The target was an ArnR1-like winged helix-turn-helix domain-containing protein from a Thermoprotei archaeon.

Target sequence: MKKRSAYDIYADVLKVVKALGYASITKISYGAELPVDRAKKAVNVLLRAGLLEKRVKGGRVFYTVTGRGLEYLEIYFKLKEYLKNVEKSTSNQY

Starting antibody Fv, numbered sequentially along each chain: VH: QVQLVQSGAEVKKPGASVKVSCKASGYTLTYSFIHWVRQAPGQGLEWMGETSPKGQQITYNEKFKGKATMTRDTSTSTAYMELSSLRSEDTAVYYCTIETGATPGMEYWGQGTLVTVSS VL: DIVMTQTPLSLSVTPGQPASISCRSSQSVLHSDGNNYLEWYLQKPGQSPKLLIYKASNRFSGVPDRFSGSGSGTGFTLKISRVEAEDVGVYYCFQTLEYPYTFGGGTKLEIK

Predicted structure:
Amino acid sequence: MKKRSAYDIYADVLKVVKALGYASITKISYGAELPVDRAKKAVNVLLRAGLLEKRVKGGRVFYTVTGRGLEYLEIYFKLKEYLKNVEKSTSNQY
Amino acid sequence: QVQLVQSGAEVKKPGASVKVSCKASGYTLTYSFIHWVRQAPGQGLEWMGETSPKGQQITYNEKFKGKATMTRDTSTSTAYMELSSLRSEDTAVYYCTIETGATPGMEYWGQGTLVTVSS
Amino acid sequence: DIVMTQTPLSLSVTPGQPASISCRSSQSVLHSDGNNYLEWYLQKPGQSPKLLIYKASNRFSGVPDRFSGSGSGTGFTLKISRVEAEDVGVYYCFQTLEYPYTFGGGTKLEIK
């Protein structure tokens, strides 16, 4: 089973928050298939990078995607698309 | 440049309903909280409720539950608030506002819609 | 509901002089994350309100640095170091810790 790169994990977290509109750490953990402590670490990186923001709503903590977070996803998918055929060729050699 | 343009002033009789629209340009409503705030003539501001990003949750101030219905149409970038069973005390200016995913607080405000309820 | 009480109800200030507006909440608006969920808005005559301050002390983008917010828990202050003619209007505090979100009653600022 292939491990996700850090950039794949960040994309998975951002996809969950984008899909839900805003999300708790529990929803992120479940949707991105991460243990809660690893989801927190990923969320902290994304907060520092300005790709997510924290919100408190009714006293509870949620995360929202920023415009920069949406750009990350667009760039991420374009990069994966550009390298798709090269990755398939390398894979076929083995 | 973000701009919120609300529908024009309305004069209604008691018992009627009104639907106020709020169209956003220069911004995608999908990923924002949208608030509604009212201001009765000569009075202060009163928060009515919010819709969450993608419209997944709607939280009403209990005072307006059953009176107000808040919706959005992301395909037209328009938010709506319908007021039912209008009474004279519903006479006010109604504002739509956007809280973006980037910054807490009601960053963008519509110009307001005066709803006058008179017999 | 959290009641927000502003003082004074109005003040009249000579241009260039400082102004100070107080807001007290009936309950603490300090969250366990260490932030105060308190905002300040200005409604200029004939205009929609505008965000000035969020989380008690953070100036919103484009707000002049003569505006500053301070306080914690139940007591908050908005200061204007040098009042200008464009600062005329009604100032509102607003809490977002607990539903329903609530405004203060407003403080009218006028120029002498």

All structures and effects on binding were computational predictions, not measurements.

The first mutant, heavy-chain Q56R with A102D, came out ahead of the starting design in the prediction. In CDR-H2, R56 kept the glutamine's packing against target L20 and added a hydrogen bond to its backbone. In CDR-H3, where alanine had only grazed the target, D102 packed against target T66 and hydrogen-bonded to the backbone of G67. Either new bond may have helped, and both swaps were carried forward in the new incumbent.

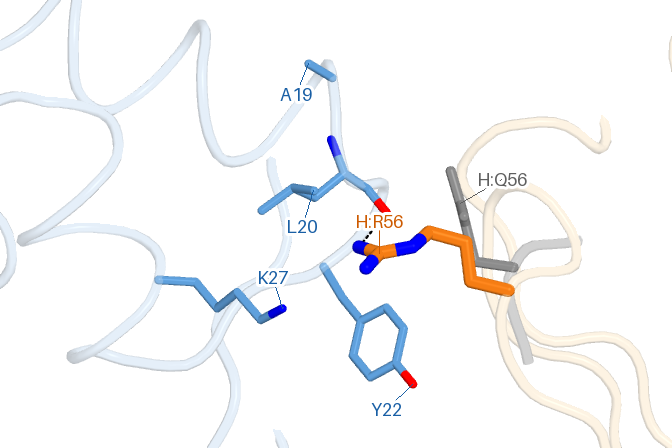
Heavy-chain Q56R near target A19, L20 and Y22, with the old side chain gray, the new one orange and target residues blue. Only one of the repeated predictions is pictured each time, with dashes for its possible hydrogen bonds; a bond that most other predictions lack is treated as absent in the text.

Heavy-chain P53N with E99W was predicted to weaken binding sharply. P53 had rested against the target's G21–Y22 loop, and E99 had formed salt bridges with target R55 and K57. The mutant could not be placed reliably, so its contacts were unknown, although tryptophan could not have supplied the lost negative charge.

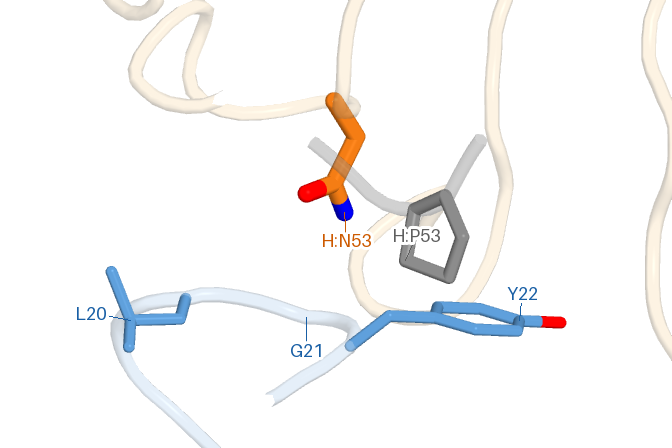
Heavy-chain P53N near target L20, G21 and Y22.

Computed binding went down with heavy-chain Q57F and D102S. F57 packed against target Y22, which the glutamine had only brushed, and S102 preserved the aspartate's contacts with target T66 and G67. The contacts therefore did not explain the decline.

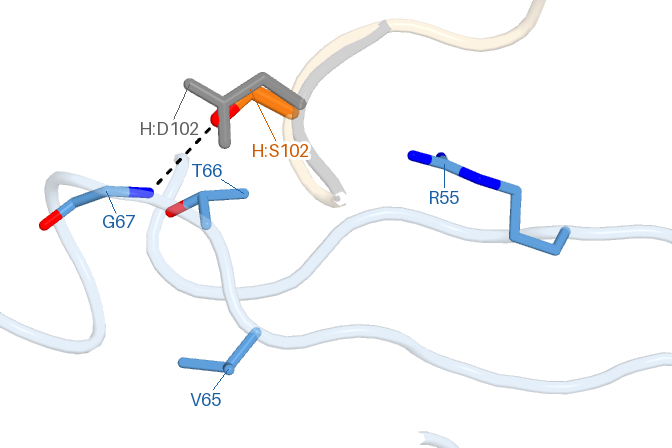
Heavy-chain D102S near target R55, T66 and G67.

Pairing heavy-chain P104Y with light-chain Y99T was expected to reduce affinity greatly. The proline had lain against target R55, and the CDR-L3 tyrosine against target K57 and G58. No dependable arrangement of the complex emerged, leaving it unclear whether added bulk at one site or a missing ring at the other mattered more.

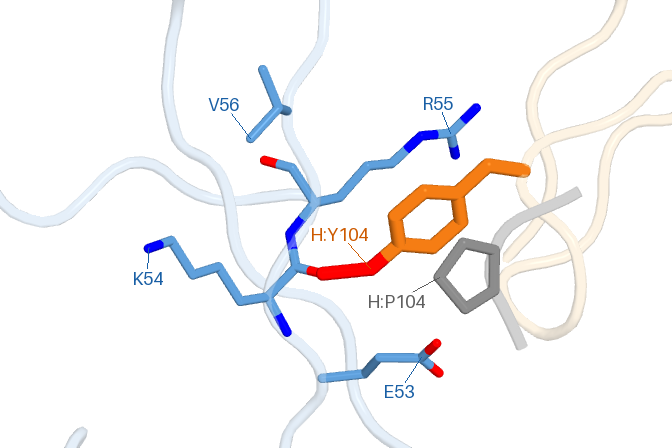
Heavy-chain P104Y near target E53, K54, R55 and V56.

Heavy-chain G101S with T103R was predicted to boost binding. Both CDR-H3 positions kept their backbone hydrogen bonds, 101 to target R55 and T64 and 103 to R55, and the serine added a bond to the backbone of target V65. A small hydroxyl side chain plausibly suited the edge of that strand, though its effect was not separated from the arginine's. This mutant became the incumbent.

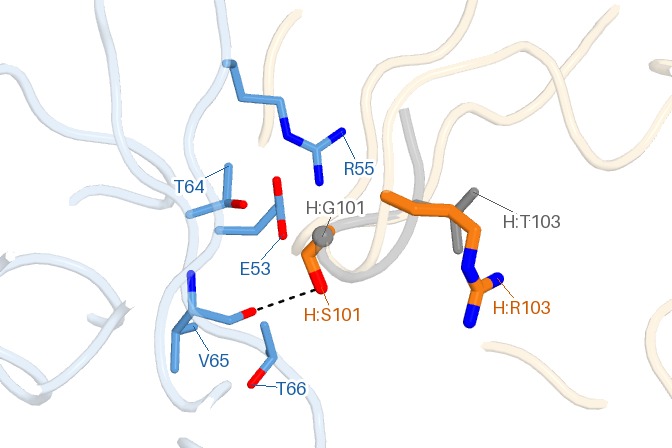
Heavy-chain G101S and T103R near target E53, R55, T64 and V65.

Light-chain T96S left computed binding essentially unchanged. Threonine and serine alike made only glancing contact with target V56, suggesting that the methyl group contributed little. Light-chain Y101 gained a hydrogen bond to the backbone of target G58 without evident benefit, and the incumbent was retained.

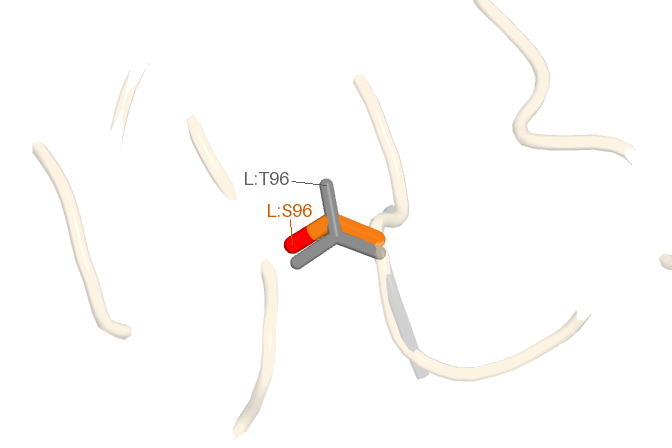
Light-chain T96S, with no target residue close enough to be drawn.

Heavy-chain Y31W with R56L finished about level with the incumbent in the prediction. In CDR-H1, tryptophan packed against the target's helical residues K18 and L70, as tyrosine had. L56 kept the packing on target L20 but gave up the arginine's hydrogen bonds, which in the incumbent reached the backbones of both L20 and Y22. Those bonds were either dispensable or offset by other changes, and neither swap was kept.

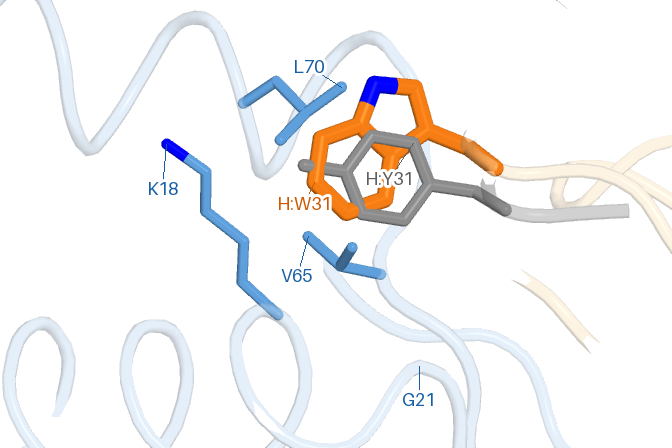
Heavy-chain Y31W near target K18, V65 and L70.

Heavy-chain S52P with T100K was predicted to diminish binding. P52 still packed against target Y22, and K100 still bonded through its backbone to target R55. The cost may have been indirect, since heavy-chain Y31 lost contact with target L70 and heavy-chain K54 lost its hydrogen bond to target A19.

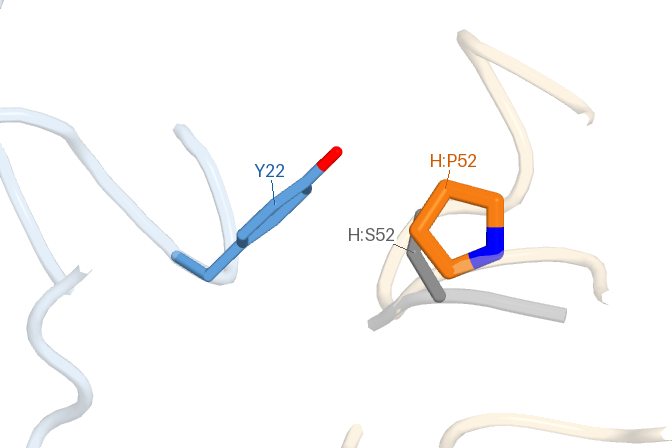
Heavy-chain S52P near target Y22.

The mutant carrying heavy-chain R56G and light-chain Y99N came out behind in the prediction. Neither new residue held a stable contact, so the arginine's packing and hydrogen bonds around target L20 disappeared along with the tyrosine's packing on target K57 and G58. The shorter side chains probably left both patches uncovered.

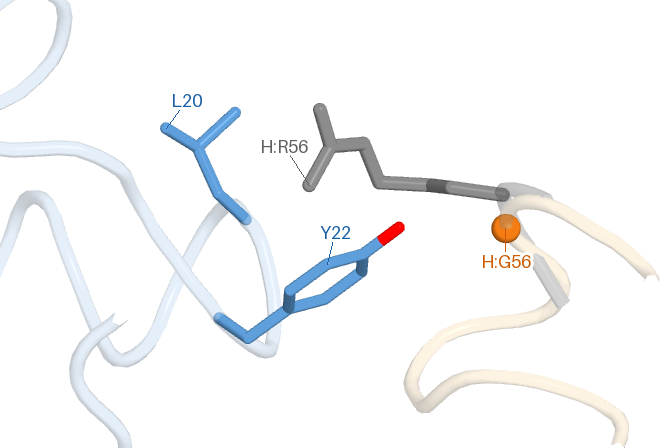
Heavy-chain R56G near target L20 and Y22.

Light-chain Y101T was expected to enhance affinity, and it was carried into the incumbent. The CDR-L3 tyrosine had only skimmed target V56, K57 and G58, and the threonine made no lasting contact at all. No new interaction accounted for the gain. Removing a bulky, poorly engaged ring may have let the surrounding loops settle more comfortably.

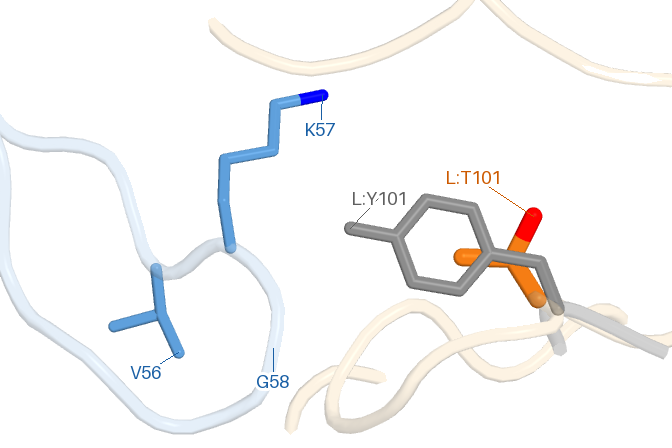
Light-chain Y101T near target V56, K57 and G58.

Computed binding fell steeply with heavy-chain F33L and light-chain Y99N. F33 had spanned target Y22, R55 and K57, whereas leucine reached only Y22. N99 lost the tyrosine's packing on target K57 and scarcely met G58. Heavy-chain E50 also stopped packing against that lysine, so the mutant stripped away much of its enclosure, a likely source of the loss.

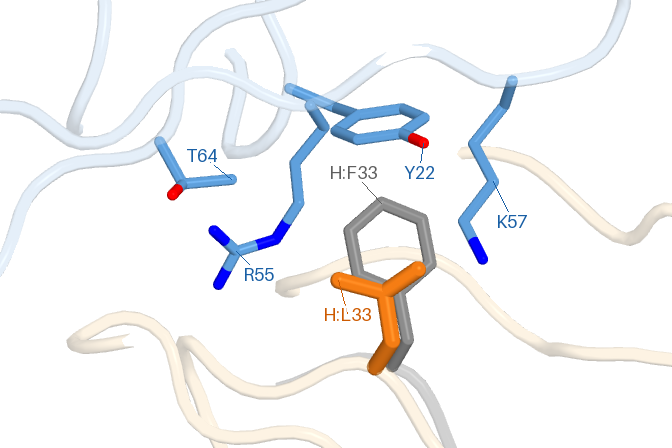
Heavy-chain F33L near target Y22, R55 and K57.

Heavy-chain E50T with S101I fell far behind in the prediction. Threonine abolished the glutamate's salt bridge and packing with target K57. Isoleucine packed against target V65 and T66 and stayed bonded to R55, but lost the serine's hydrogen bonds to T64 and V65. The added nonpolar contact apparently could not make up for the polar interactions lost at the two sites.

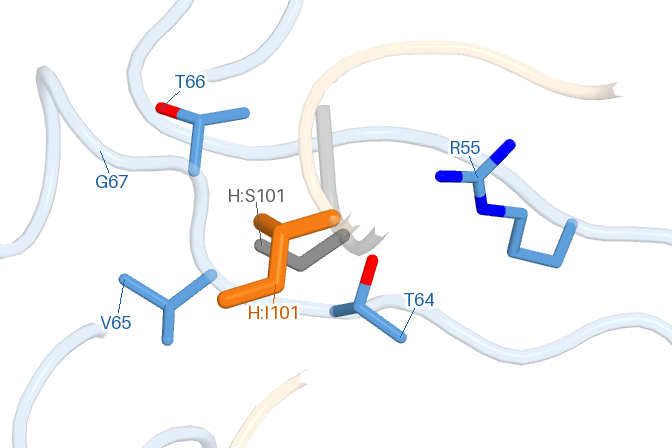
Heavy-chain S101I near target R55, T64, V65 and T66.

Light-chain Y37I was predicted to weaken binding. Isoleucine in CDR-L1 still packed against target V56, but heavy-chain F33 lost its packing on target Y22 and R55 and met F62 instead. The tyrosine may thus have helped to position the whole Fv, beyond making its own contact.

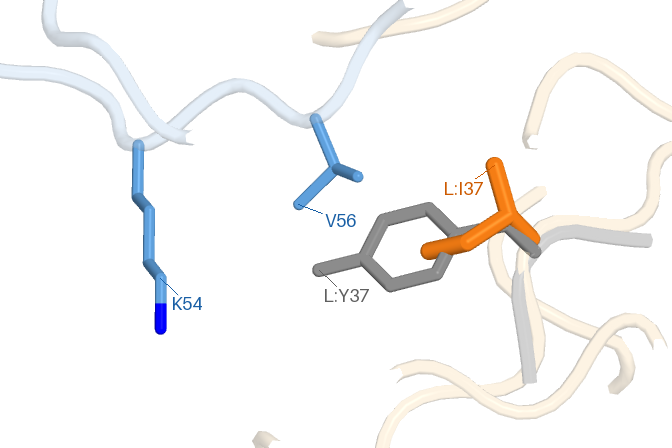
Light-chain Y37I near target K54 and V56.

Heavy-chain P53W with S101V was expected to reduce affinity severely. It replaced the compact proline at target G21 and Y22 with a large ring and removed the serine hydroxyl beside target V65. Crowding or lost hydrogen bonding was plausible, but the modelled complex was too uncertain to show either.

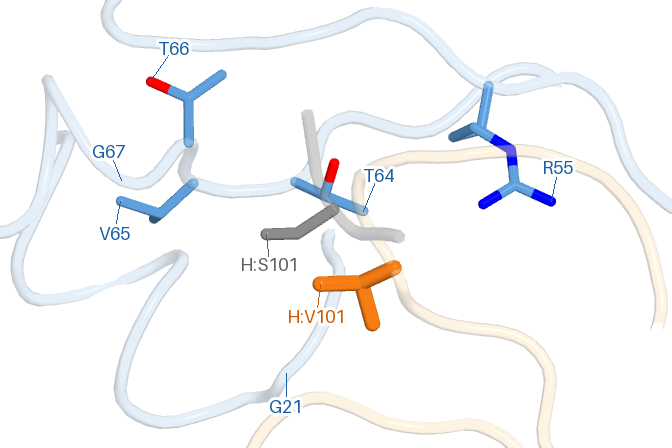
Heavy-chain S101V near target R55, T64, V65 and T66.

Computed binding went down with heavy-chain E99D. Aspartate retained both salt bridges to target R55 and K57, yet heavy-chain S101 lost its backbone hydrogen bond to R55 and heavy-chain P104 its packing on target E53. Reaching the same charges with a side chain one carbon shorter may have pulled CDR-H3 out of position.

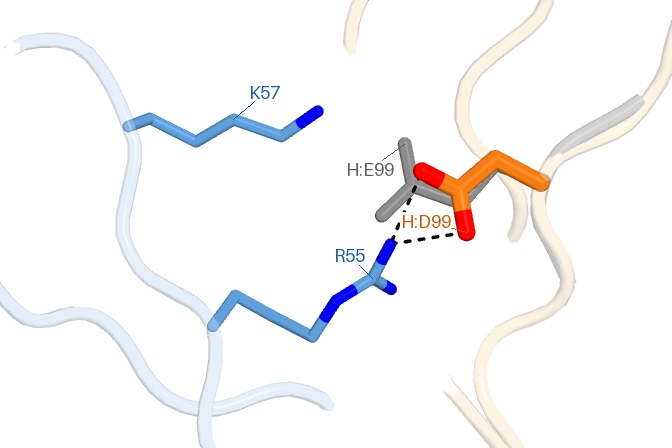
Heavy-chain E99D near target R55 and K57.

Heavy-chain S101L with light-chain H31Y was predicted to diminish binding substantially. Leucine kept the backbone bonds to target R55 and T64 and packed on T64, but forfeited the bond to V65. The tyrosine packed against target V56 and V61, without the histidine's hydrogen bond to the backbone of G59. Each swap traded a hydrogen bond for bulk, and heavy-chain F33 again slipped off target Y22 and R55, suggesting a poorer overall fit.

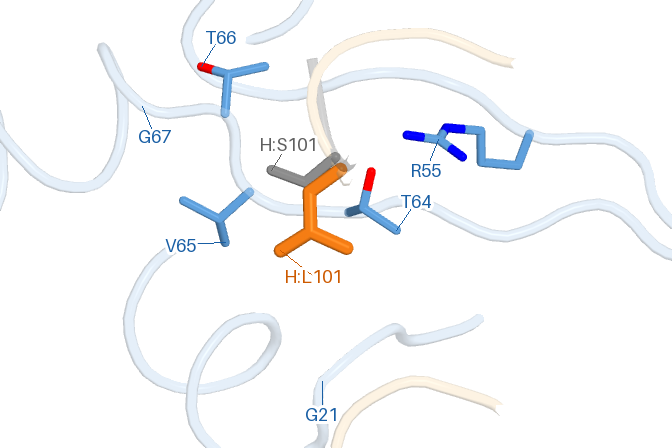
Heavy-chain S101L near target R55, T64, V65 and T66.

Heavy-chain Q57M with light-chain Y99T came out behind in the prediction. In the incumbent, Q57 hydrogen-bonded to target Y22, which methionine only grazed. Threonine was too short to reproduce the tyrosine's packing on target K57 and G58. Either loss could have contributed.

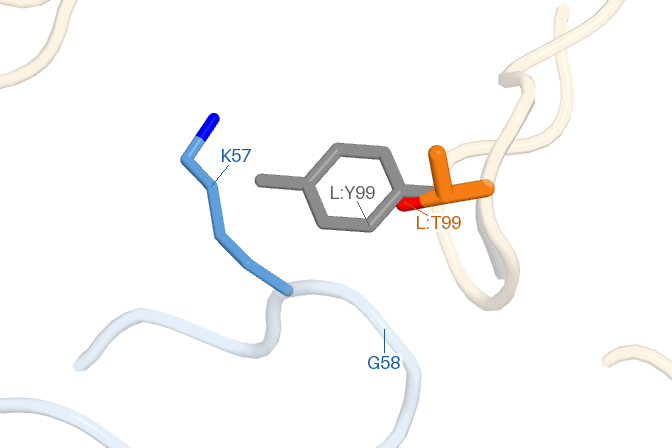
Light-chain Y99T near target K57 and G58.

Heavy-chain D102P lowered computed binding by a wide margin. Proline lost the aspartate's packing on target T66 and its hydrogen bond to the backbone of G67, and the adjacent heavy-chain S101 lost its backbone bond to target T64. With no backbone NH and little freedom to rotate, proline probably distorted a loop that relied on main-chain hydrogen bonding.

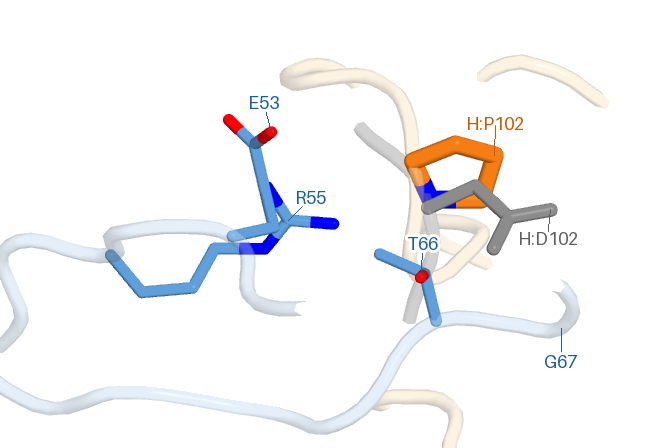
Heavy-chain D102P near target R55, T66 and G67.

The best design overall combined heavy-chain Q56R, G101S, A102D and T103R with light-chain Y101T. It came out far ahead of the starting design in the prediction, with a confidently modelled interface.

Final sequence: VH: QVQLVQSGAEVKKPGASVKVSCKASGYTLTYSFIHWVRQAPGQGLEWMGETSPKGRQITYNEKFKGKATMTRDTSTSTAYMELSSLRSEDTAVYYCTIETSDRPGMEYWGQGTLVTVSS VL: DIVMTQTPLSLSVTPGQPASISCRSSQSVLHSDGNNYLEWYLQKPGQSPKLLIYKASNRFSGVPDRFSGSGSGTGFTLKISRVEAEDVGVYYCFQTLEYPTTFGGGTKLEIK

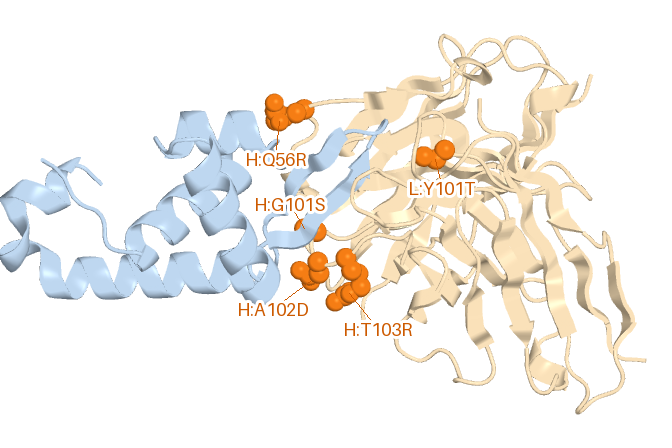
The final complex, with the target pale blue, the binder pale orange and side chains that differ from the start shown as orange spheres.

The predictions favored a binder built around target R55 and K57. Heavy-chain E50 and E99 supplied the negative charge, with glutamate preferred to aspartate at 99, while the aromatic rings of heavy-chain F33 and light-chain Y99 flanked K57. CDR-H3 added backbone hydrogen bonds to target R55 and T64, and fared best with small, polar serine at heavy-chain 101 and aspartate at 102, reaching the target backbone at V65 and G67. Around this core, the favored design had an aromatic at heavy-chain 31 for target K18 and L70, compact heavy-chain P53 at target G21 and Y22, and a side chain at heavy-chain 56 long enough to cover target L20. Light-chain H31 and Y37 held target V56, and threonine was preferred to tyrosine at light-chain 101.

Single swaps argued against proline at heavy-chain 102, aspartate at heavy-chain 99 and isoleucine at light-chain 37. The predictions also disfavored every mutant that put a branched hydrophobic residue at heavy-chain 101, replaced heavy-chain P53 or shortened light-chain Y99, although those swaps were only ever tested alongside another.